Designing a nanobody against a STAS domain protein

The target is a STAS domain-containing protein from Candidatus Muproteobacteria, possibly one domain of it. Its site is a mostly helical surface mixing hydrophobic, polar and charged side chains.

Target sequence: MDSVRAKRRAGETKLVLDSVLDVSRAQALYRTLDQALGQSAPIVMDGSRVERVDTAAVQMLAAFGRAAHERGLKLKWQAPSAALRQAVDLLGLGAMCGFEA

Starting nanobody: EVQLVESGGGQVETGGSLRLSCQASGSLSSIYLAAWFRQRPGKEREFVATILIKEGIATYGSSVKGRFTISRDNAKSTVYLQMNSLKPEDTAVYYCYAWKVGSHSWGQGTQVTVSS

Structure prediction before any mutation:
């Protein structure tokens, strides 16, 4: 049961987040994000489908964003949903997640 | 290749307190996120608490919020879970988890038993 799917295309890794990002799926999310960091390619996060997200999932996304930055990987968000953006803003983790201000 | 060793589990009465420790092999400064998970009898492993190591920001599962506190001590390379107001439903094996770039690790677990 995965909270995210990864696709590898021509020198980038695209991660498509599922509609529900919650703690019940945290282990699969951690594994997928960690594998993407290991690809050493630019990362595109598609957050358009996210309808529900809990605070633990936001923390994992924030840790992922910091990890990508420290590895020098470009991280771009594609269409983060309103629900995702609200949850991230509520916790003040937008910059860490790699959201544009 | 971060090795994690949990300790501090044991048997305690309802309403009691325990502090779990998770000692990491090496500096905590290389770890982005640490967490505690638990597996109750007959249940799947569930999230308890997380902490962003550098920022110190913590979040909790709804069943433990207000009773449990996650923290860390960089000098001792240790992450803690302070568990207060324990209930029989907190009985579980508690697992420490750490994530750093290119590596993620689980401890082997420590048993917590809360008696009536």
């Amino acid at each position: 049961m995965d909270s995210v799917r990864a696709k590898r295309r021509a020198g980038e890794t695209k991660l498509v987040l599922d509609s529900v990002l919650d703690v019940s799926r945290a282990q699969a999310l951690y594994r997928t994000l960690d594998q993407a960091l290991g690809q050493s390619a630019p990362i595109v996060m598609d957050g358009s489908r996210v309808e529900r997200v809990d605070t633990a999932a936001v923390q994992m996304l924030a840790a992922f964003g910091r990890a990508a930055h420290e590895r020098g990987l470009k991280l771009k968000w594609q269409a983060p949903s309103a629900a995702l953006r609200q949850a991230v803003d509520l916790l003040g983790l937008g910059a860490m997640c790699g959201f544009e201000a | 290749e971060v090795q994690l060793v949990e300790s501090g589990g044991g048997q305690v009465e309802t309403g009691g307190s325990l502090r779990l420790s998770c000692q990491a092999s090496g500096s905590l400064s290389s770890i982005y996120l640490a967490a505690w998970f638990r597996q109750r009898p007959g249940k799947e492993r569930e999230f308890v608490a997380t902490i962003l190591i550098k920022e110190g920001i913590a979040t909790y599962g709804s069943s433990v919020k207000g009773r449990f506190t996650i923290s860390r001590d960089n000098a001792k390379s240790t992450v803690y879970l302070q568990m207060n107001s324990l209930k029989p439903e907190d009985t579980a094996v508690y697992y420490c988890y750490a994530w750093k770039v290119g590596s993620h690790s689980w401890g082997q677990g420590t048993q917590v038993t809360v008696s009536s």

Numbering runs sequentially along each chain, without an antibody scheme. All structures and outcomes are computed, and none is confirmed by experiment. Each variant is built on the incumbent, the best design so far.

Is the L33I variant better, worse or the same as the starting design at binding the target?

Prediction: Better. In CDR1, Leu33 rests against target Tyr30, Met60 and Ala63, while isoleucine meets Gln59 and Met60. Binder Val101 also gains target Leu37, and binder Trp99 loses the target's own Leu33. Branching nearer the backbone may suit this largely hydrophobic patch. L33I is carried forward.

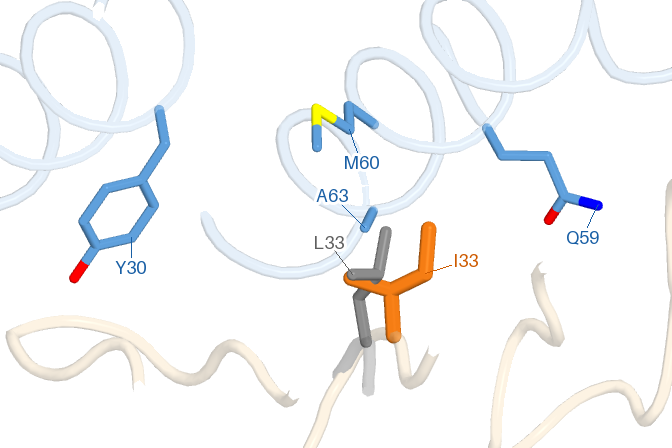
L33I near target Tyr30, Gln59, Met60 and Ala63, with the old side chain gray, the new one orange and target residues blue. Here and below, any dashes link polar atoms that lie close in one sampled model; the text counts only contacts that most of the models share.

Would ordering L52F give a better binder than the incumbent?

Prediction: No, a far worse binder. Leu52 in CDR2 nestles among target Gln59, Ala63, Leu93 and Met96. With phenylalanine, no reliable binding arrangement emerges, suggesting that this hollow cannot take a rigid ring.

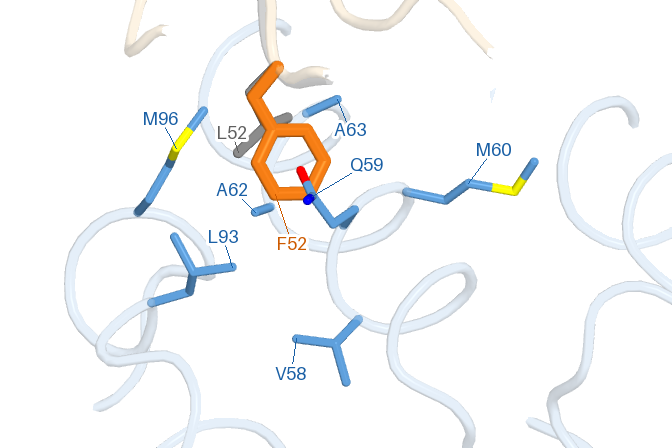
L52F overlaid on the earlier pose, near target Gln59, Ala63, Leu93 and Met96.

Which word fits binding with Y32K and S103E together: stronger or weaker?

Prediction: Weaker, by far. Tyr32 in CDR1 lies against target Arg66, Ala67 and Glu70, hydrogen bonding to the last, while Ser103 in CDR3 grazes target Asp34. The variant cannot be placed with confidence. Each replacement brings a charge near a like one, so either could be responsible.

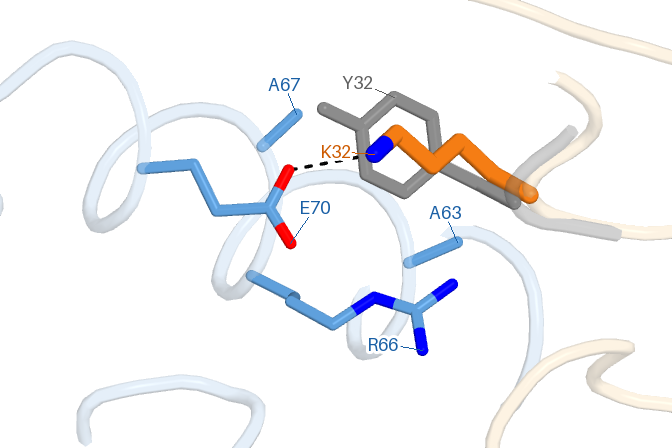
Y32K beside target Arg66, Ala67 and Glu70.

Does V101A make this nanobody a weaker binder?

Prediction: Yes, a weaker binder. Val101 in CDR3 touches target Leu37 and Arg71, whereas alanine only brushes Arg71. Binder Tyr32, Leu52 and Trp99 lose packing too. Alanine is probably too small to cover this patch.

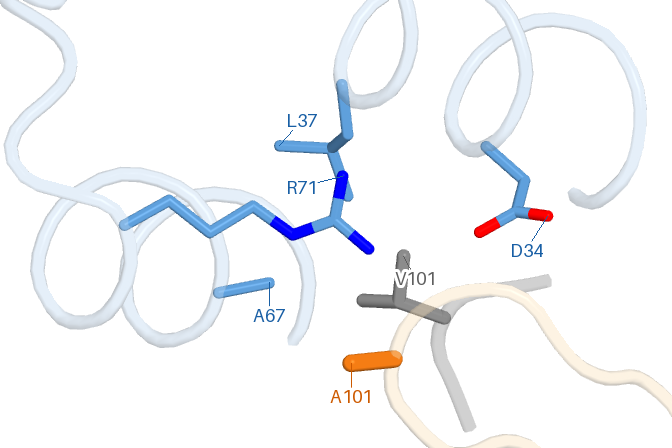
V101A near target Leu37 and Arg71.

Does pairing K54D with I57L do anything to binding?

Prediction: Yes, it weakens it. In CDR2, Lys54 leans on target Arg66 despite their like charges, and the Ile57 backbone hydrogen bonds to target Gln59. Aspartate might seem a better partner for arginine, but the variant's placement is uncertain, and the contacts do not explain the loss.

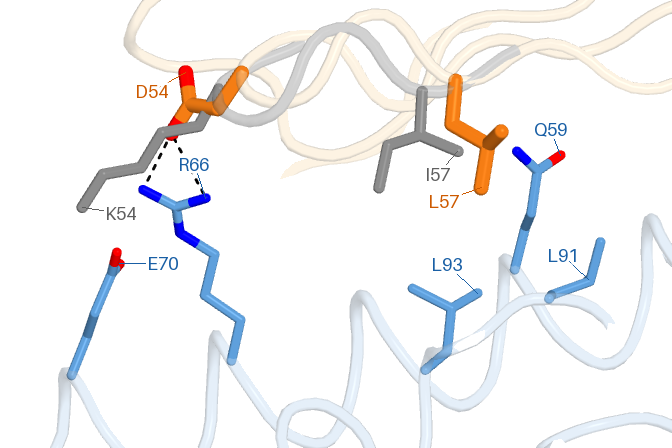
K54D and I57L with target Gln59, Arg66 and Leu93.

Which binds more strongly, the K100Q variant or the incumbent?

Prediction: The incumbent. Lys100 in CDR3 only skims target Asp34, yet glutamine leaves no dependable pose. Losing a positive charge near that aspartate may matter, though so faint a contact is thin evidence.

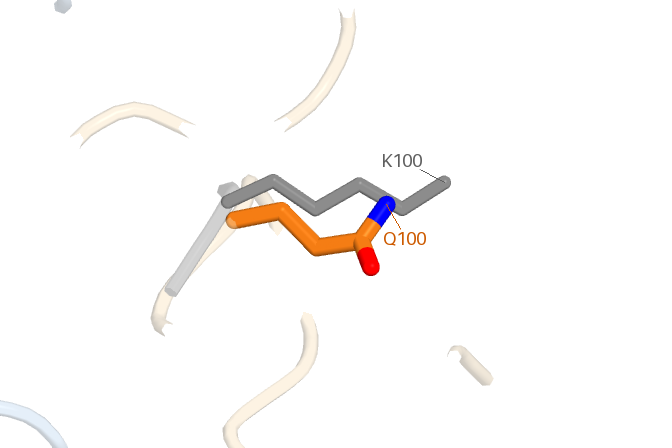
K100Q, with no target residue close enough to be drawn.

Is the variant with T59G and G102Y better, worse or the same as the incumbent?

Prediction: Worse. Thr59 in CDR2 contacts target Thr55, Gln59 and Leu91 and hydrogen bonds to Gln59, which glycine hardly reaches. In CDR3, Tyr102 keeps Gly102's backbone hydrogen bond to target Asp34 and meets Arg71, while binder Val101 loses target Leu37 and Arg71. Losses in either loop could outweigh new contacts from binder Tyr32 and Thr50.

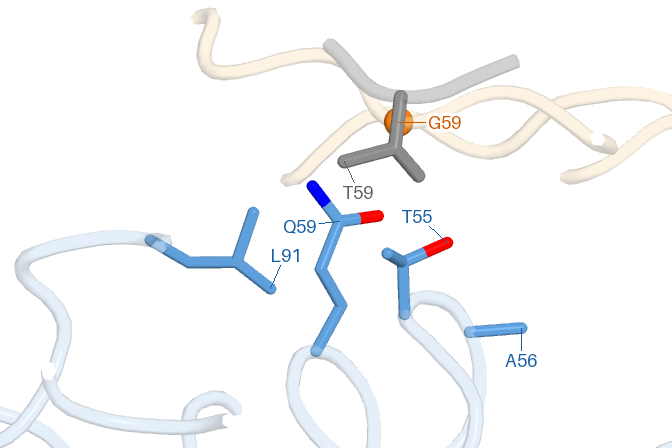
T59G near target Thr55, Gln59 and Leu91.

Would ordering T59M give a better binder?

Prediction: No, a far worse one. Methionine lacks the hydroxyl that threonine offers target Gln59, and no convincing complex forms. Together with the glycine variant, this suggests that the position favors a short polar side chain.

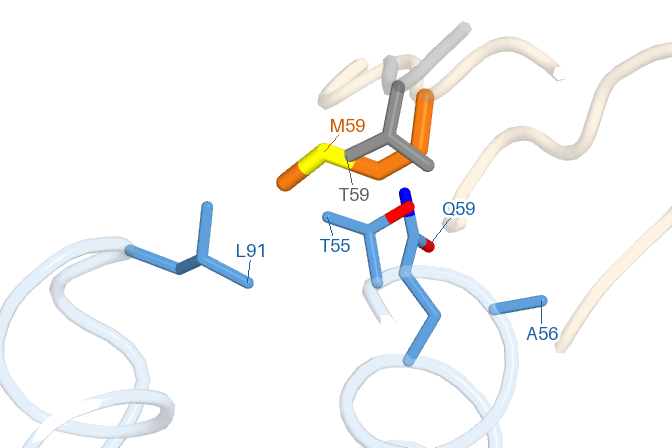
T59M beside target Thr55, Ala56 and Gln59.

Is binding stronger or weaker with V101P?

Prediction: Stronger. Proline keeps valine's contacts with target Leu37 and Arg71, and binder His104 now reaches target Gln27. The ring may stiffen CDR3 while supplying bulk that alanine lacks. V101P joins the incumbent.

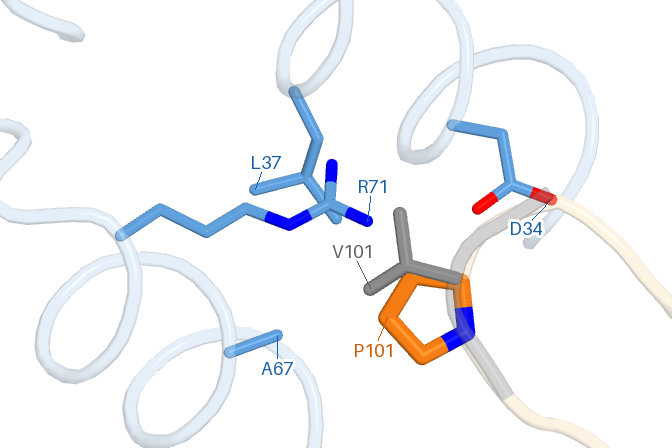
V101P near target Leu37 and Arg71.

Does H104Q make the nanobody a weaker binder?

Prediction: Not weaker; stronger, in fact. His104 in CDR3 simply rests on target Gln27. Glutamine keeps that contact, hydrogen bonds to the same residue's backbone and reaches target Tyr30, probably because its flexible amide is easier to position. H104Q is kept.

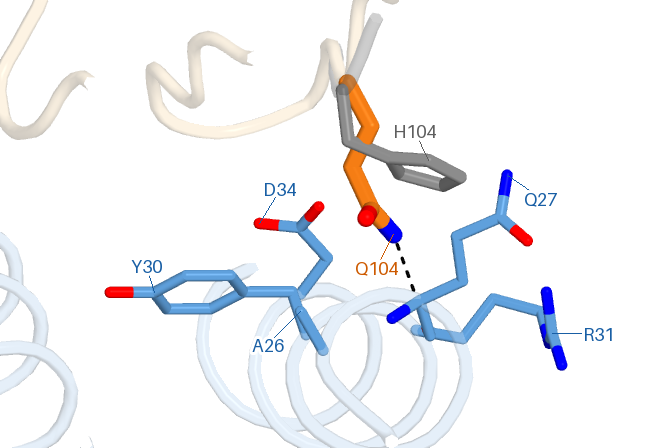
H104Q beside target Gln27 and Tyr30.

Does T50H affect binding at all?

Prediction: Yes, it weakens it. Thr50 in CDR2 hydrogen bonds to target Gln59. Histidine does too, adding a bond to target Tyr30 and packing against Ala56 and Met60. However, surrounding contacts shift: some appear, while binder Ile33, Phe37 and Leu52 lose target Gln59, Val23 and Leu93, respectively. The larger ring may unsettle its neighbors.

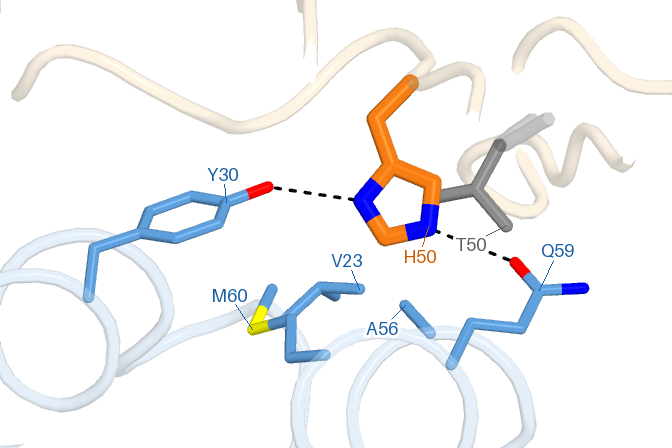
T50H among target Tyr30, Ala56, Gln59 and Met60.

Which binds more strongly, the Y97W variant or the incumbent?

Prediction: Neither; they look equivalent. Tyr97 in CDR3 lightly brushes target Ala26 and Tyr30. Tryptophan presses more fully against both without evident benefit, so tyrosine stays.

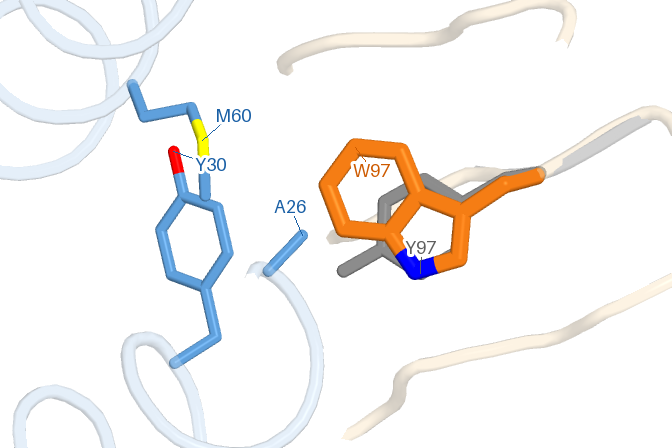
Y97W near target Ala26 and Tyr30.

Is the variant with G56D and G102Y better, worse or the same as the incumbent?

Prediction: Better. Position 56 in CDR2 makes no lasting target contact before or after. Tyr102 retains the backbone bond to target Asp34 and now lies along Asp34, Leu37 and Gly38, hydrogen bonding to the backbones of the latter two. These contacts point to the tyrosine, but no variant isolates it. Both replacements are carried forward.

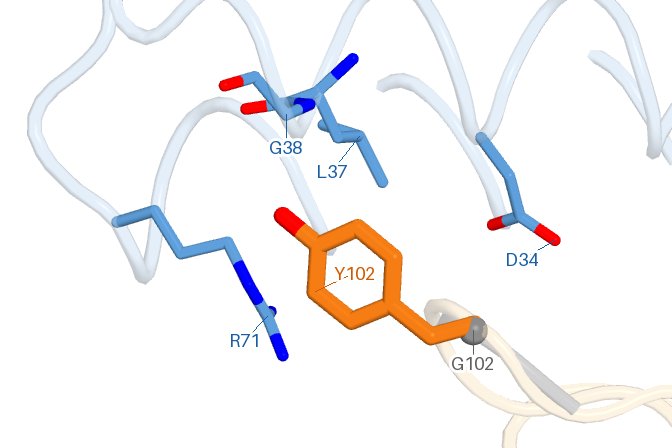
G102Y beside target Asp34, Leu37 and Gly38.

Would ordering Y32D with T50N give a better binder?

Prediction: No, a far worse one, with no trustworthy pose. Aspartate removes the ring lying on target Arg66, Ala67 and Glu70 and may repel that glutamate. Asparagine may disturb the hydrogen bond to target Gln59. Their effects cannot be separated.

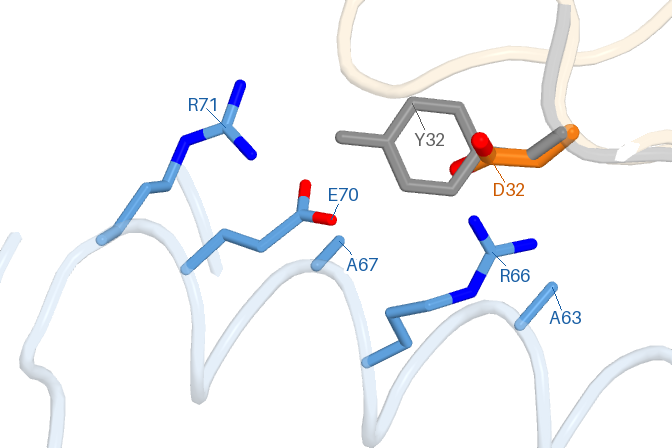
Y32D near target Arg66, Ala67 and Glu70.

On the present incumbent, does L52F make binding stronger or weaker?

Prediction: Much weaker, again. Leucine still sits among target Gln59, Ala63, Leu93 and Met96, and phenylalanine again leaves the complex unresolved. The intervening replacements apparently make no extra room here.

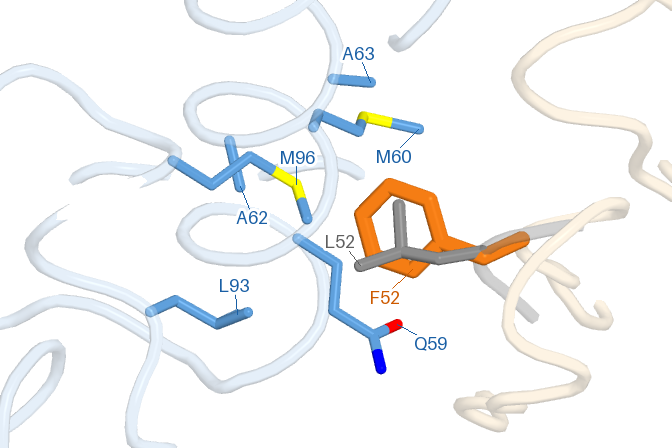
L52F among target Gln59, Ala63, Leu93 and Met96.

Do T50F and E55W together make a weaker binder?

Prediction: Yes, a much weaker binder. Glu55 in CDR2 forms a salt bridge with target Arg66 and touches Met96, while binder Thr50 bonds to target Gln59. The variant finds no reliable fit. Both replacements trade a polar interaction for aromatic bulk, and either could be costly.

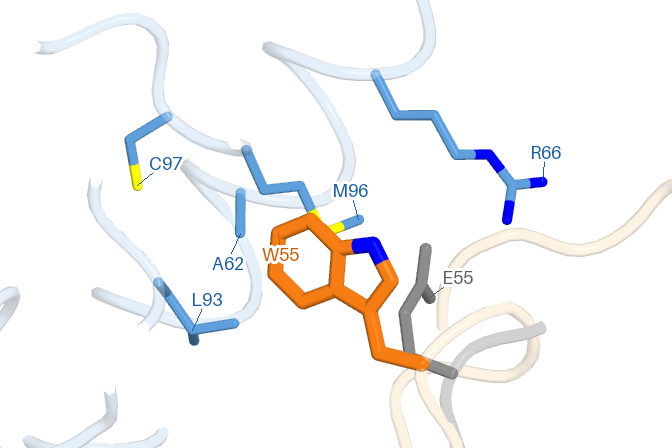
E55W overlaid on the earlier pose, near target Arg66 and Met96.

Does Y32F do anything to binding?

Prediction: Not really, it is about neutral. Phenylalanine loses the hydrogen bond to target Glu70 but still covers Arg66, Ala67 and Glu70, and adds Ala63. The ring seems to matter more than the hydroxyl. The incumbent keeps Tyr32.

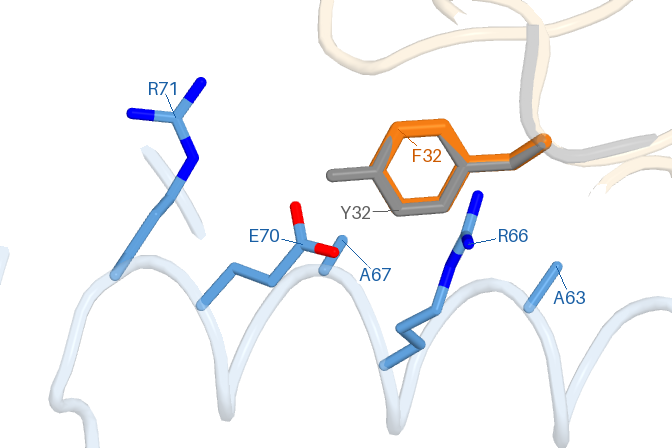
Y32F beside target Ala63, Arg66, Ala67 and Glu70.

Which binds more strongly, the E55Y variant or the incumbent?

Prediction: The incumbent, by a wide margin. Tyrosine cannot reproduce glutamate's salt bridge to target Arg66, and the variant has no clear placement. This single replacement shows the position's sensitivity, probably to lost charge, though bulk may contribute.

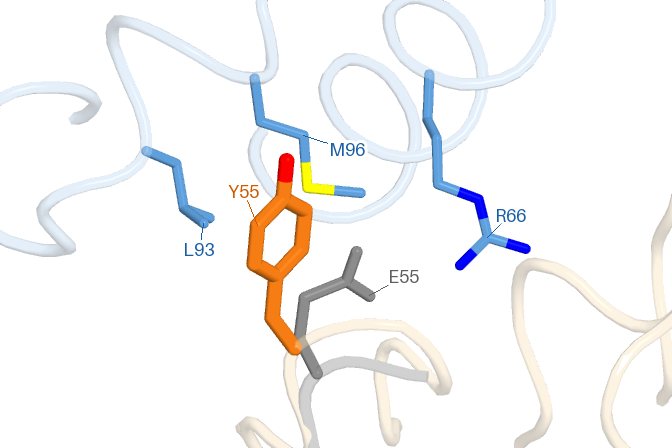
E55Y overlaid on the earlier pose, near target Arg66, Leu93 and Met96.

Is the Y97R variant better, worse or the same as the incumbent?

Prediction: Far worse. Tyrosine only grazes target Ala26 and Tyr30, yet arginine yields no credible complex. Such light contacts do not explain the drop. Since tryptophan is tolerated, the trouble may be a charge in a spot suited to a ring.

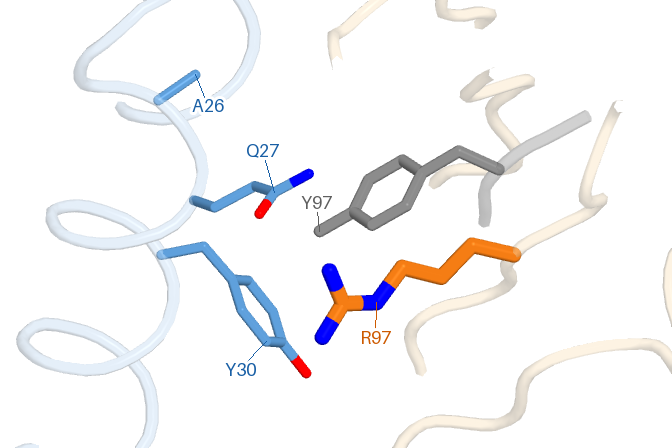
Y97R near target Ala26, Gln27 and Tyr30.

The best design carries L33I, G56D, V101P, G102Y and H104Q. It is predicted to bind far better than the start, with a confidently modelled interface.

Final sequence: EVQLVESGGGQVETGGSLRLSCQASGSLSSIYIAAWFRQRPGKEREFVATILIKEDIATYGSSVKGRFTISRDNAKSTVYLQMNSLKPEDTAVYYCYAWKPYSQSWGQGTQVTVSS

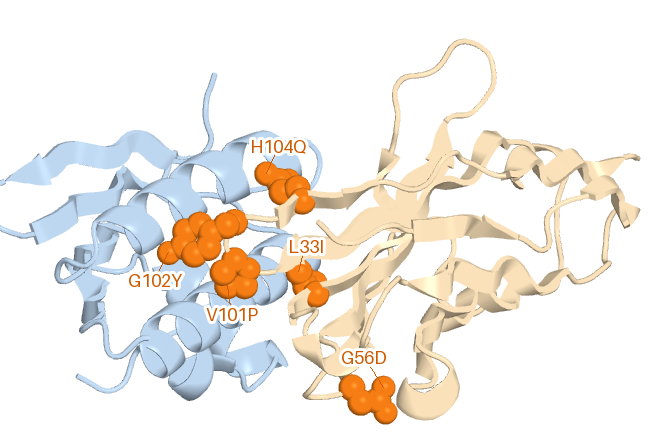
The final complex, with the target pale blue, the binder pale orange and side chains that differ from the start as orange spheres.

The predictions favor a closely fitted hydrophobic center: binder Ile33 against target Met60, and binder Leu52 against target Ala63, Leu93 and Met96. Binder Trp99 and the framework's Phe37, Phe47 and Trp106 also line the interface, though no variant tests them. Around this center, the favored binder has an aromatic ring at 32, glutamate at 55 for target Arg66, and small polar threonines at 50 and 59 for target Gln59.

In CDR3, the predictions favor an aromatic residue at 97, lysine at 100, proline at 101 and glutamine at 104, with Tyr102 favored in the company of CDR2's Asp56. They argue against larger side chains at 50, 52, 55 or 59, shrinking 101, and arginine at 97. Charge at 32 also looks unwise, though it is tested only alongside other replacements. Extra contacts appear most useful when they leave the existing fit intact.